# Reading a minibinder interface on an SCP domain

The target, an SCP domain-containing protein from Cyanophyceae: MDLDQPVYVERDGEWLRARILYGIISAGRPAFTVQYHGDRAIEENVPIFRIQNVDVTQTHNASSQAYDLSTQAGIDEMLAAHNYWRSQVGIAPLTWSDELADFAQDWAEELAAKQRMQHNPNNPDFGENLATGTNIFFSPEQVVNLWGNEVADYDYQTNRCAPGKMCGHYTQLVWEETTEVGCGMVRKDNGWEIWVCNYDPPGNYVGERPY

The starting binder, 94 residues long: MRRRYSEEEEEELRREYREALRKIRELAEELRRKFPRASVKFLPNGGFILVDSDERPKPDDRDEAEEEERLLDRLMELLMDAARLFQELAEALR

A model of the two together, with the target as the first chain:
């Protein structure tokens, strides 16, 4: 599953759905290589002013999916997203823990106050996944899929991650012995946000397969 | 199009942005070599995503953990600066 959000790129007077493949600095300005969804064409050196990360042809719906964990719907979405990944490998679903969620929320609030990314140094031996960003506006499902998409770099047969890649967020999602999850998040007015999930029992023991 | 910035102000913004990106590139490469548990991804609107996982067993070298923390703090600061500068440049160039 690809967690890159679609963008809209202006081409010949039209805004077309596309995705960013990568960006570079060219002549002191960011320049992007994009692939258009419709004709799959690739265009290099697209300047930022031709790119928008919202659908300029549509308006936002007030009944859109959850974008935080302040409601039961958001919590349900976060848990369901975890359990989607677990179902793909045939292991038991997690249950939500309010205690883990309170722990995660307290840490997210501390990180937001400092605007930092750091694993909790006072963690009493829980697993922990973190994600932060700005100008993105994650849903719970998008955060979990950001972690889950690491499966593309994970080789179960050898229990190895592709060189230069990370797989530890994914392996925690599908850690069979983990039974509970709880998450918290903060989104600031400047567009910065942090998501924290804690897991009990912890996963990711070196040399062990997640399932 | 109305301009919010003089030519001199625009050029200074460009210099600051290029310097921030240079520092980010150097720091991201250092982080990737030394502490592969974190990654950064740039967004098309000038924002970023940064993720980090917690592996077991945890490192017991306190100096190494403190160095990783300092690198992540520095990277976060530079990423926030770059995101701000990017938005200012986009506005100046509209």
């Amino acid at each position: 599953m690809d967690l890159d959000q679609p963008v809209y790129v202006e081409r010949d007077g039209e805004w077309l759905r596309a995705r960013i493949l990568y960006g570079i600095i060219s002549a002191g300005r960011p320049a992007f290589t994009v692939q258009y969804h419709g004709d799959r064409a690739i265009e290099e050196n697209v300047p930022i002013f031709r790119i928008q990360n919202v659908d300029v042809t549509q308006t936002h719906n007030a009944s859109s999916q959850a974008y935080d964990l302040s409601t039961q719907a958001g919590i349900d979405e976060m848990l369901a997203a975890h359990n989607y990944w677990r179902s793909q490998v045939g292991i038991a679903p997690l249950t939500w823990s309010d205690e883990l969620a309170d722990f995660a929320q307290d840490w997210a609030e501390e990180l937001a106050a400092k605007q930092r990314m750091q694993h909790n140094p006072n963690n009493p031996d829980f697993g922990e996944n973190l994600a932060t960003g700005t100008n993105i506006f994650f849903s719970p499902e998008q955060v979990v899929n950001l972690w889950g998409n690491e499966v593309a770099d994970y080789d179960y047969q050898t229990n190895r991650c592709a060189p230069g890649k990370m797989c530890g967020h994914y392996t925690q999602l599908v850690w069979e012995e983990t039974t509970e999850v709880g998450c918290g998040m903060v989104r600031k007015d400047n567009g910065w946000e942090i998501w924290v999930c804690n897991y009990d029992p912890p996963g990711n023991y070196v040399g062990e397969r997640p399932y | 199009m109305r301009r919010r910035y003089s030519e001199e102000e625009e050029e200074e913004l460009r210099r600051e942005y290029r310097e921030a990106l240079r520092k980010i590139r150097e720091l991201a490469e250092e982080l990737r070599r030394k502490f592969p548990r974190a990654s950064v991804k740039f967004l098309p609107n000038g924002g970023f995503i940064l993720v980090d996982s917690d592996e077991r067993p945890k490192p017991d070298d306190r100096d190494e953990a403190e160095e990783e923390e300092r690198l992540l703090d520095r990277l976060m600061e530079l990423l926030m600066d770059a995101a701000r500068l990017f938005q200012e440049l986009a506005e100046a160039l509209r």

The binder's second strand pairs with the target strand spanning L130 to T134. The following binder loop reaches target H119, H169 and N204, while its second helix lies against target Q115 and R116. All structures and binding changes here are computed, not measured.

Each design modifies the parent sequence, the best so far, and is compared with it. Substitutions always refer to the binder.

## 1. L50F and K58Y

Problem: Strand residue L50 packs against target M117 and T132, while loop residue K58 grazes target N123. Are L50F and K58Y worth keeping?

Solution: No, predicted binding declines. No reliable pose emerges, so contacts cannot explain why.

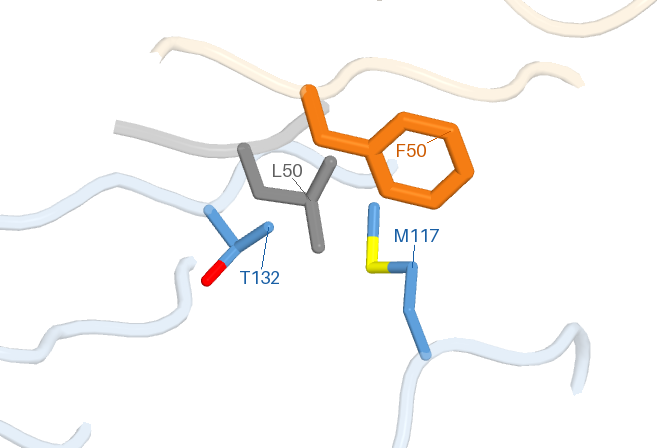
L50F beside target M117 and T132, with the old side chain gray, the new one orange and target residues blue. Only one of the repeated predictions is pictured each time, with dashes for its possible hydrogen bonds; only those that persist from model to model count as bonds in the text.

## 2. L50F and F86K

Problem: F86, in the second helix, has no lasting target contact. In which direction does F86K, paired with L50F, push binding?

Solution: Downward, by prediction, again with an uncertain pose. Lysine might disturb the binder's own packing, but either substitution could be responsible.

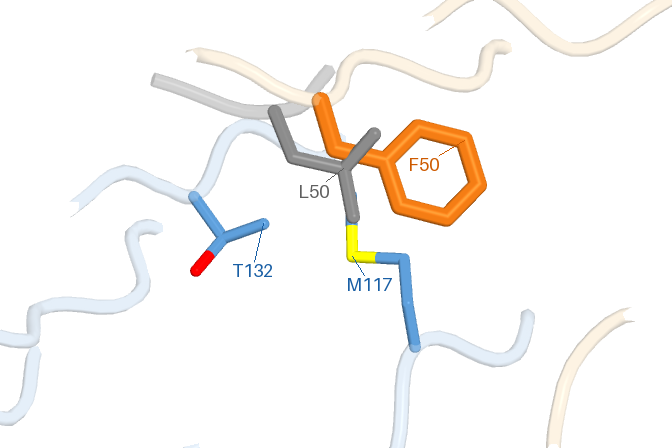
L50F with target M117 and T132.

## 3. S39L and I49W

Problem: In the first strand, S39 brushes target M166; in the second, I49 packs against target I136, F138 and L146. Do S39L and I49W weaken binding?

Solution: Yes, in the model, which cannot place this binder confidently. Tryptophan may be too bulky for that hydrophobic patch.

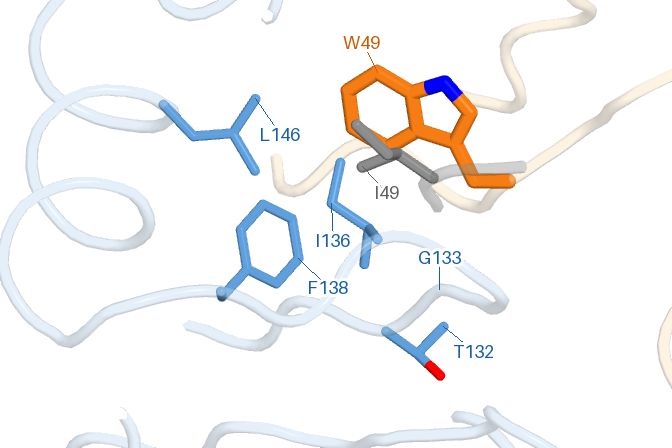
I49W laid onto the earlier design's pose, near target I136, F138 and L146.

## 4. F42L and D52Y

Problem: Strand residue F42 has no persistent target contact. D52, ending the second strand, touches target M117 and hydrogen-bonds to target H119. Would F42L and D52Y be worth adopting?

Solution: Yes, predicted binding improves greatly, and this becomes the parent sequence. Y52 gives up the side-chain hydrogen bond but adds packing against target Q118 and L130. A neutral ring plausibly suits this site better than a carboxylate, which is costly to bury. L42 stays off the interface, though it could contribute through the fold.

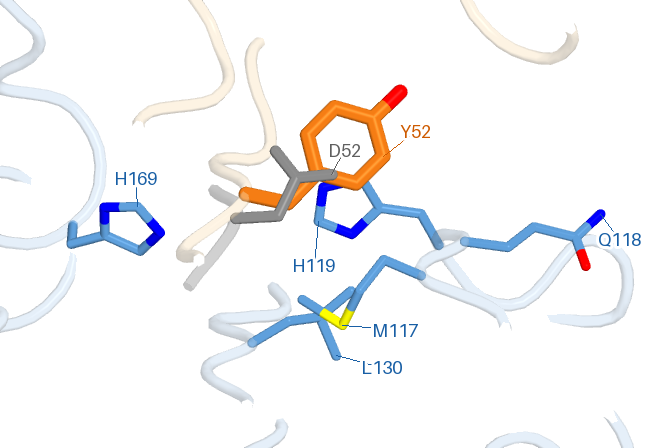
D52Y among target M117, Q118, H119, L130 and H169.

## 5. R37N and A38V

Problem: Loop residue R37 and strand residue A38 both skim target M166. Which way do R37N and A38V move binding?

Solution: Sharply downward, the model predicts. Both still only skim that methionine, so the contacts leave the loss unexplained.

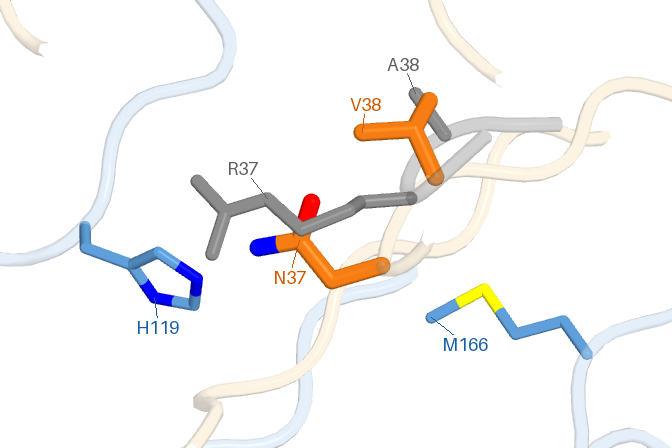
R37N and A38V with target H119 and M166.

## 6. V51T and Y52H

Problem: Strand residue V51 packs against target A131, L146, M166 and H169, and Y52 covers target M117 to H119 and L130. Do V51T and Y52H weaken binding?

Solution: No, they strengthen predicted binding, giving a new parent sequence that retains F42L. T51 keeps its partners except target M166. H52 packs less widely but restores the side-chain hydrogen bond to target H119. Histidine may succeed by combining a ring with that bond, although threonine's share cannot be separated.

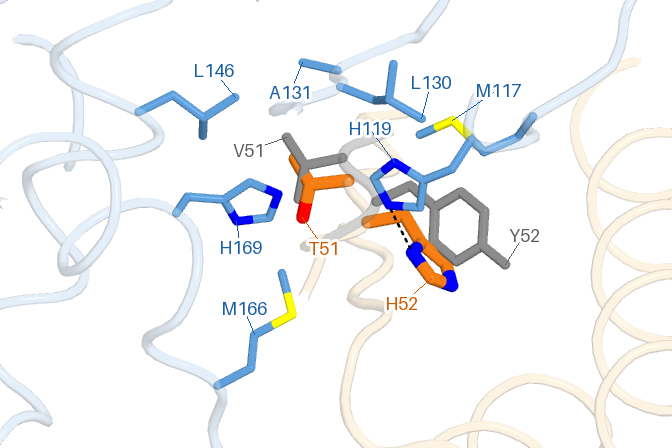
V51T and Y52H near target M117, H119, A131, L146 and H169.

## 7. L50F and E55K

Problem: L50 rests on target M117 and T132, and loop residue E55 on target V206. Do L50F and E55K deserve keeping?

Solution: No, computed binding falls. F50 retains leucine's contacts, while K55 leaves target V206 and merely brushes N204. That lost packing may matter, as may the phenylalanine shared with earlier declines.

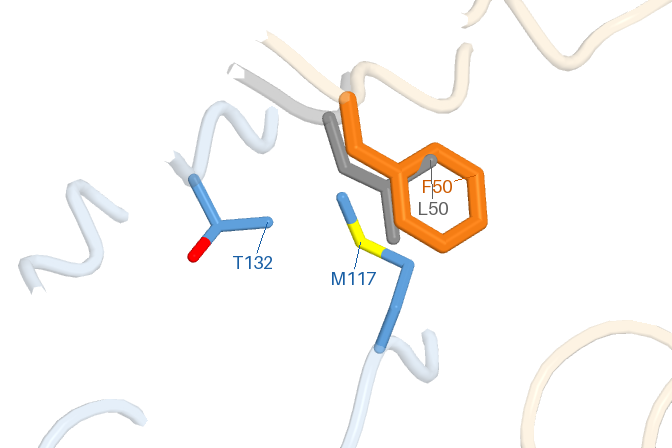
L50F against target M117 and T132.

## 8. G47A and D54S

Problem: G47, in the second strand, lightly touches target T134 and N135. Loop residue D54 packs against target H119 and E128. Where do G47A and D54S send binding?

Solution: Far downward, by prediction, despite new contacts. A47 meets target N135 and I136, and S54 hydrogen-bonds to target H119 and E128. However, binder P44 leaves target V7 and binder N45 loses a bond to target N135, suggesting that the added methyl displaces the neighboring turn.

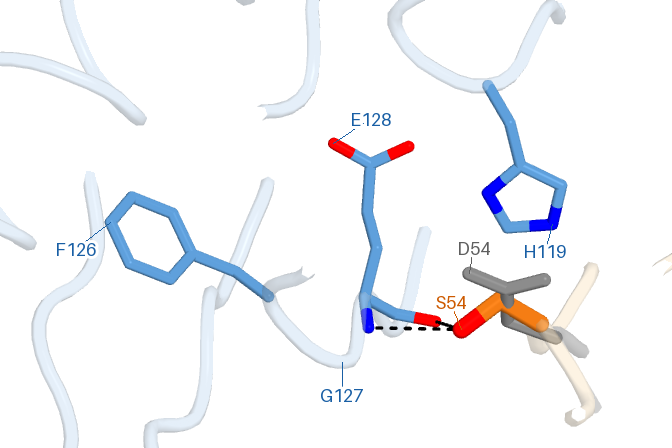
D54S beside target H119, F126, G127 and E128.

## 9. F48Y and L50F

Problem: Strand residue F48 lies across target T132, G133 and T134, alongside L50. Do F48Y and L50F weaken binding?

Solution: Yes, the model says they do. Y48 gains a hydrogen bond to target W192 but loses packing on target T132, and binder M80 loses W192. The enlarged side chains may crowd this face of the strand.

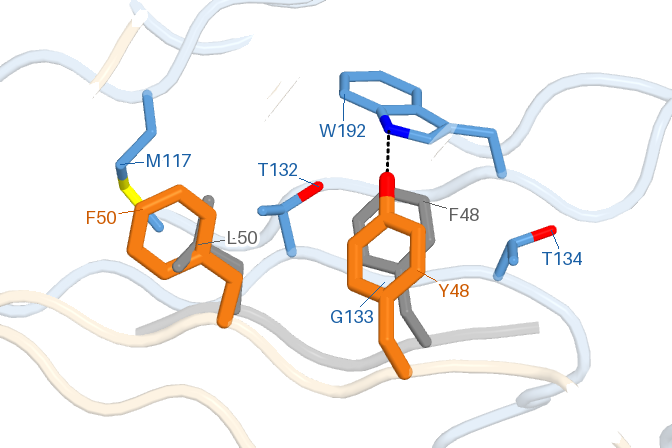
F48Y and L50F near target M117, T132, T134 and W192.

## 10. H52F and R56F

Problem: H52 hydrogen-bonds to target H119. Loop residue R56 forms a salt bridge with target D125 and a hydrogen bond to the target F126 backbone. Are H52F and R56F worth adopting?

Solution: No, predicted binding drops. Both rings pack broadly, but all three polar interactions vanish. Hydrophobic contact apparently cannot replace them here.

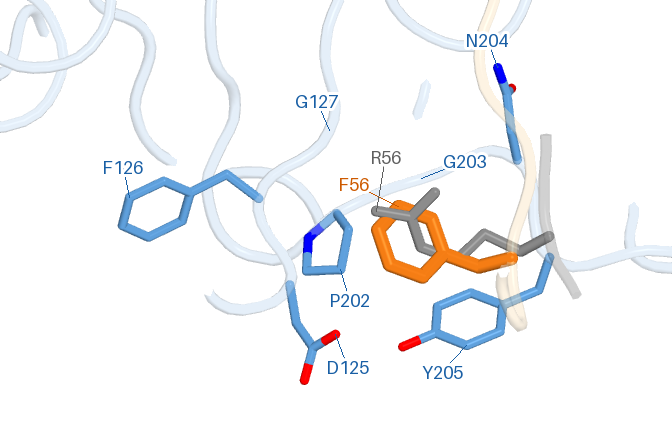
R56F among target D125, F126, G127, P202 and Y205.

## 11. P44L and D54L

Problem: P44, in the turn between strands, touches target V7, and D54 touches target H119 and E128. In which direction do P44L and D54L push binding?

Solution: Downward, as modelled. L44 shifts to target I20, and L54 loses target E128. Proline's rigidity and aspartate's polarity may each help shape their loops.

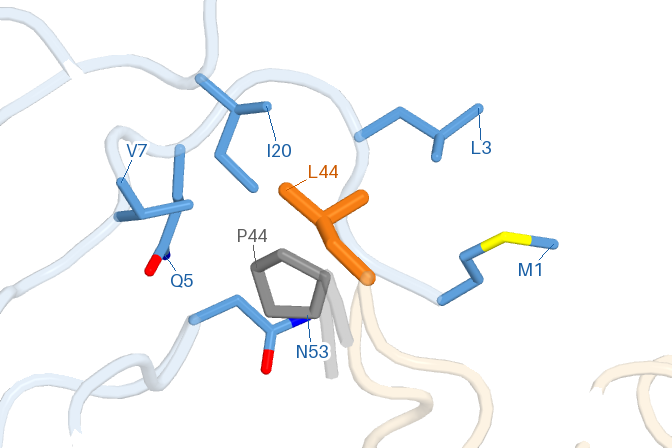
P44L near target Q5, V7 and I20.

## 12. N45V and D54L

Problem: Turn residue N45 hydrogen-bonds to target N135 through both backbone and side chain. Does N45V, together with D54L, weaken binding?

Solution: Yes, by prediction. V45 gains packing on target I20, F32 and I48 but forfeits the side-chain bond. That exchange may be unfavorable, though L54, this time retaining aspartate's contacts, could also be responsible.

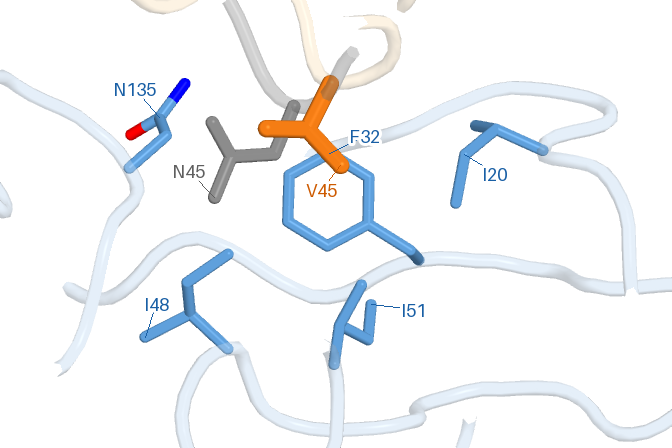
N45V among target I20, F32, I48 and N135.

## 13. S53D and D54N

Problem: Loop residue S53 nestles against target G168 and H169, next to D54. Would S53D and D54N be worth keeping?

Solution: No, modelled binding declines. N54 adds a hydrogen bond to the target E128 backbone, but D53 leaves target G168 and H169 for M166. A carboxylate probably fits poorly in serine's small niche.

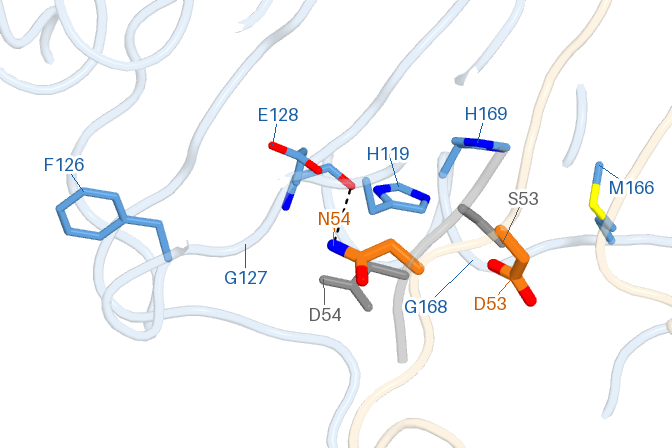
S53D and D54N near target H119, E128, M166, G168 and H169.

## 14. Y17M and G46V

Problem: Y17, in the first helix, makes no consistent target contact, and G46, opening the second strand, grazes target N135. Which way do Y17M and G46V move binding?

Solution: Steeply downward, in the prediction. V46 reaches target I20, F32 and N135, but binder N45 loses both bonds to N135. Valine may distort a turn suited to glycine. M17 remains off the interface but could affect folding.

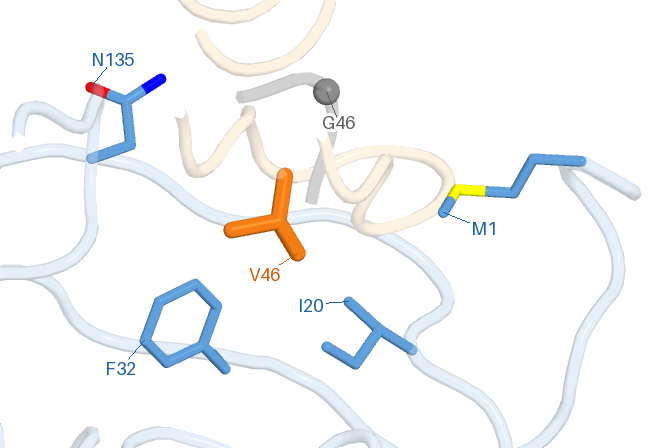
G46V with target M1, I20, F32 and N135.

## 15. S53P and M80F

Problem: The S53 backbone hydrogen-bonds to target H119 and H169, while helix residue M80 packs against target Q115 and W192. Do S53P and M80F weaken binding?

Solution: Yes, computed binding is weaker. F80 keeps methionine's partners, but P53 loses the bond to target H169. Proline's missing backbone NH is a plausible cause.

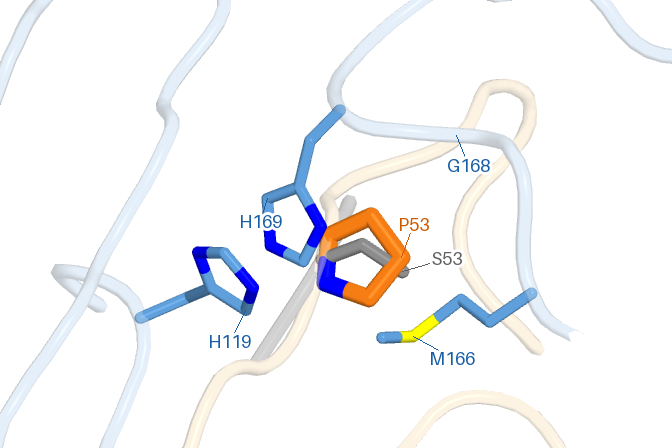
P53 replacing serine (S53P) beside target H119, M166, G168 and H169.

## 16. L43E and M80Y

Problem: L43, in the first strand, packs against target I136, and M80 against target Q115 and W192. Are L43E and M80Y worth adopting?

Solution: No, predicted binding falls substantially. E43 places a charge against hydrophobic target I136, and Y80 loses target W192, only grazing Q115 and N190. Both changes likely spoil nonpolar packing.

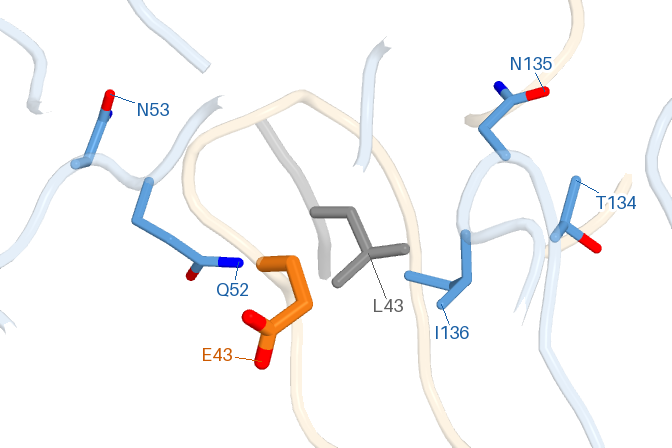
L43E near target T134, N135 and I136.

## 17. L50I and M80D

Problem: L50 and M80 cover target M117, T132, Q115 and W192 between them. Where do L50I and M80D send binding?

Solution: Far downward, the model predicts. I50 loses side-chain packing on target T132, while D80 hydrogen-bonds to target Q115 but abandons W192. Binder F48, I49 and H52 also shed contacts, suggesting that the whole strand sits less snugly.

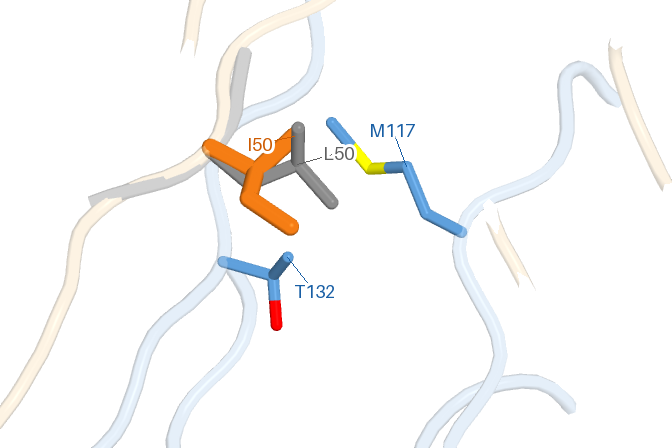
L50I with target M117 and T132.

## What this target wants from a binder

Design 6 is the best overall, with a confidently modelled interface and far better predicted binding than the start. It carries F42L, V51T and D52H: MRRRYSEEEEEELRREYREALRKIRELAEELRRKFPRASVKLLPNGGFILTHSDERPKPDDRDEAEEEERLLDRLMELLMDAARLFQELAEALR

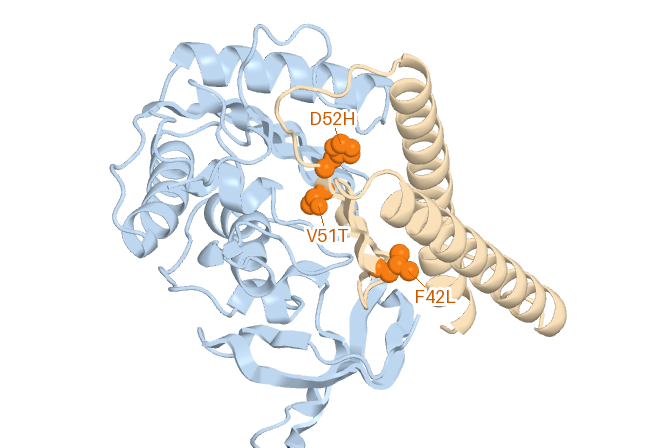
The final complex, with the target pale blue, the binder pale orange and side chains changed from the start as orange spheres.

Because substitutions come in pairs, individual preferences remain inferences. The predictions favor a binder strand paired with target L130, T132 and T134, bearing hydrophobic F48, I49 and L50, followed by compact T51. Position 52 does best with histidine, a ring that can hydrogen-bond to target H119.

In the following loop, they favor small S53 against target H169, aspartate at 54, and R56 reaching target D125. Before the strand, they favor nonpolar L43 and an intact turn of P44, N45, G46 and G47. On the helix, flexible M80 covers target W192, while E69 and D73 form salt bridges with target R116, although neither acid is varied here.

The predictions argue against bulkier residues at 46 to 50, charges at 43, 53 or 80, and trading hydrogen bonds or salt bridges at 45 and 56 for hydrophobic packing. Extra contacts alone do not ensure better predicted binding.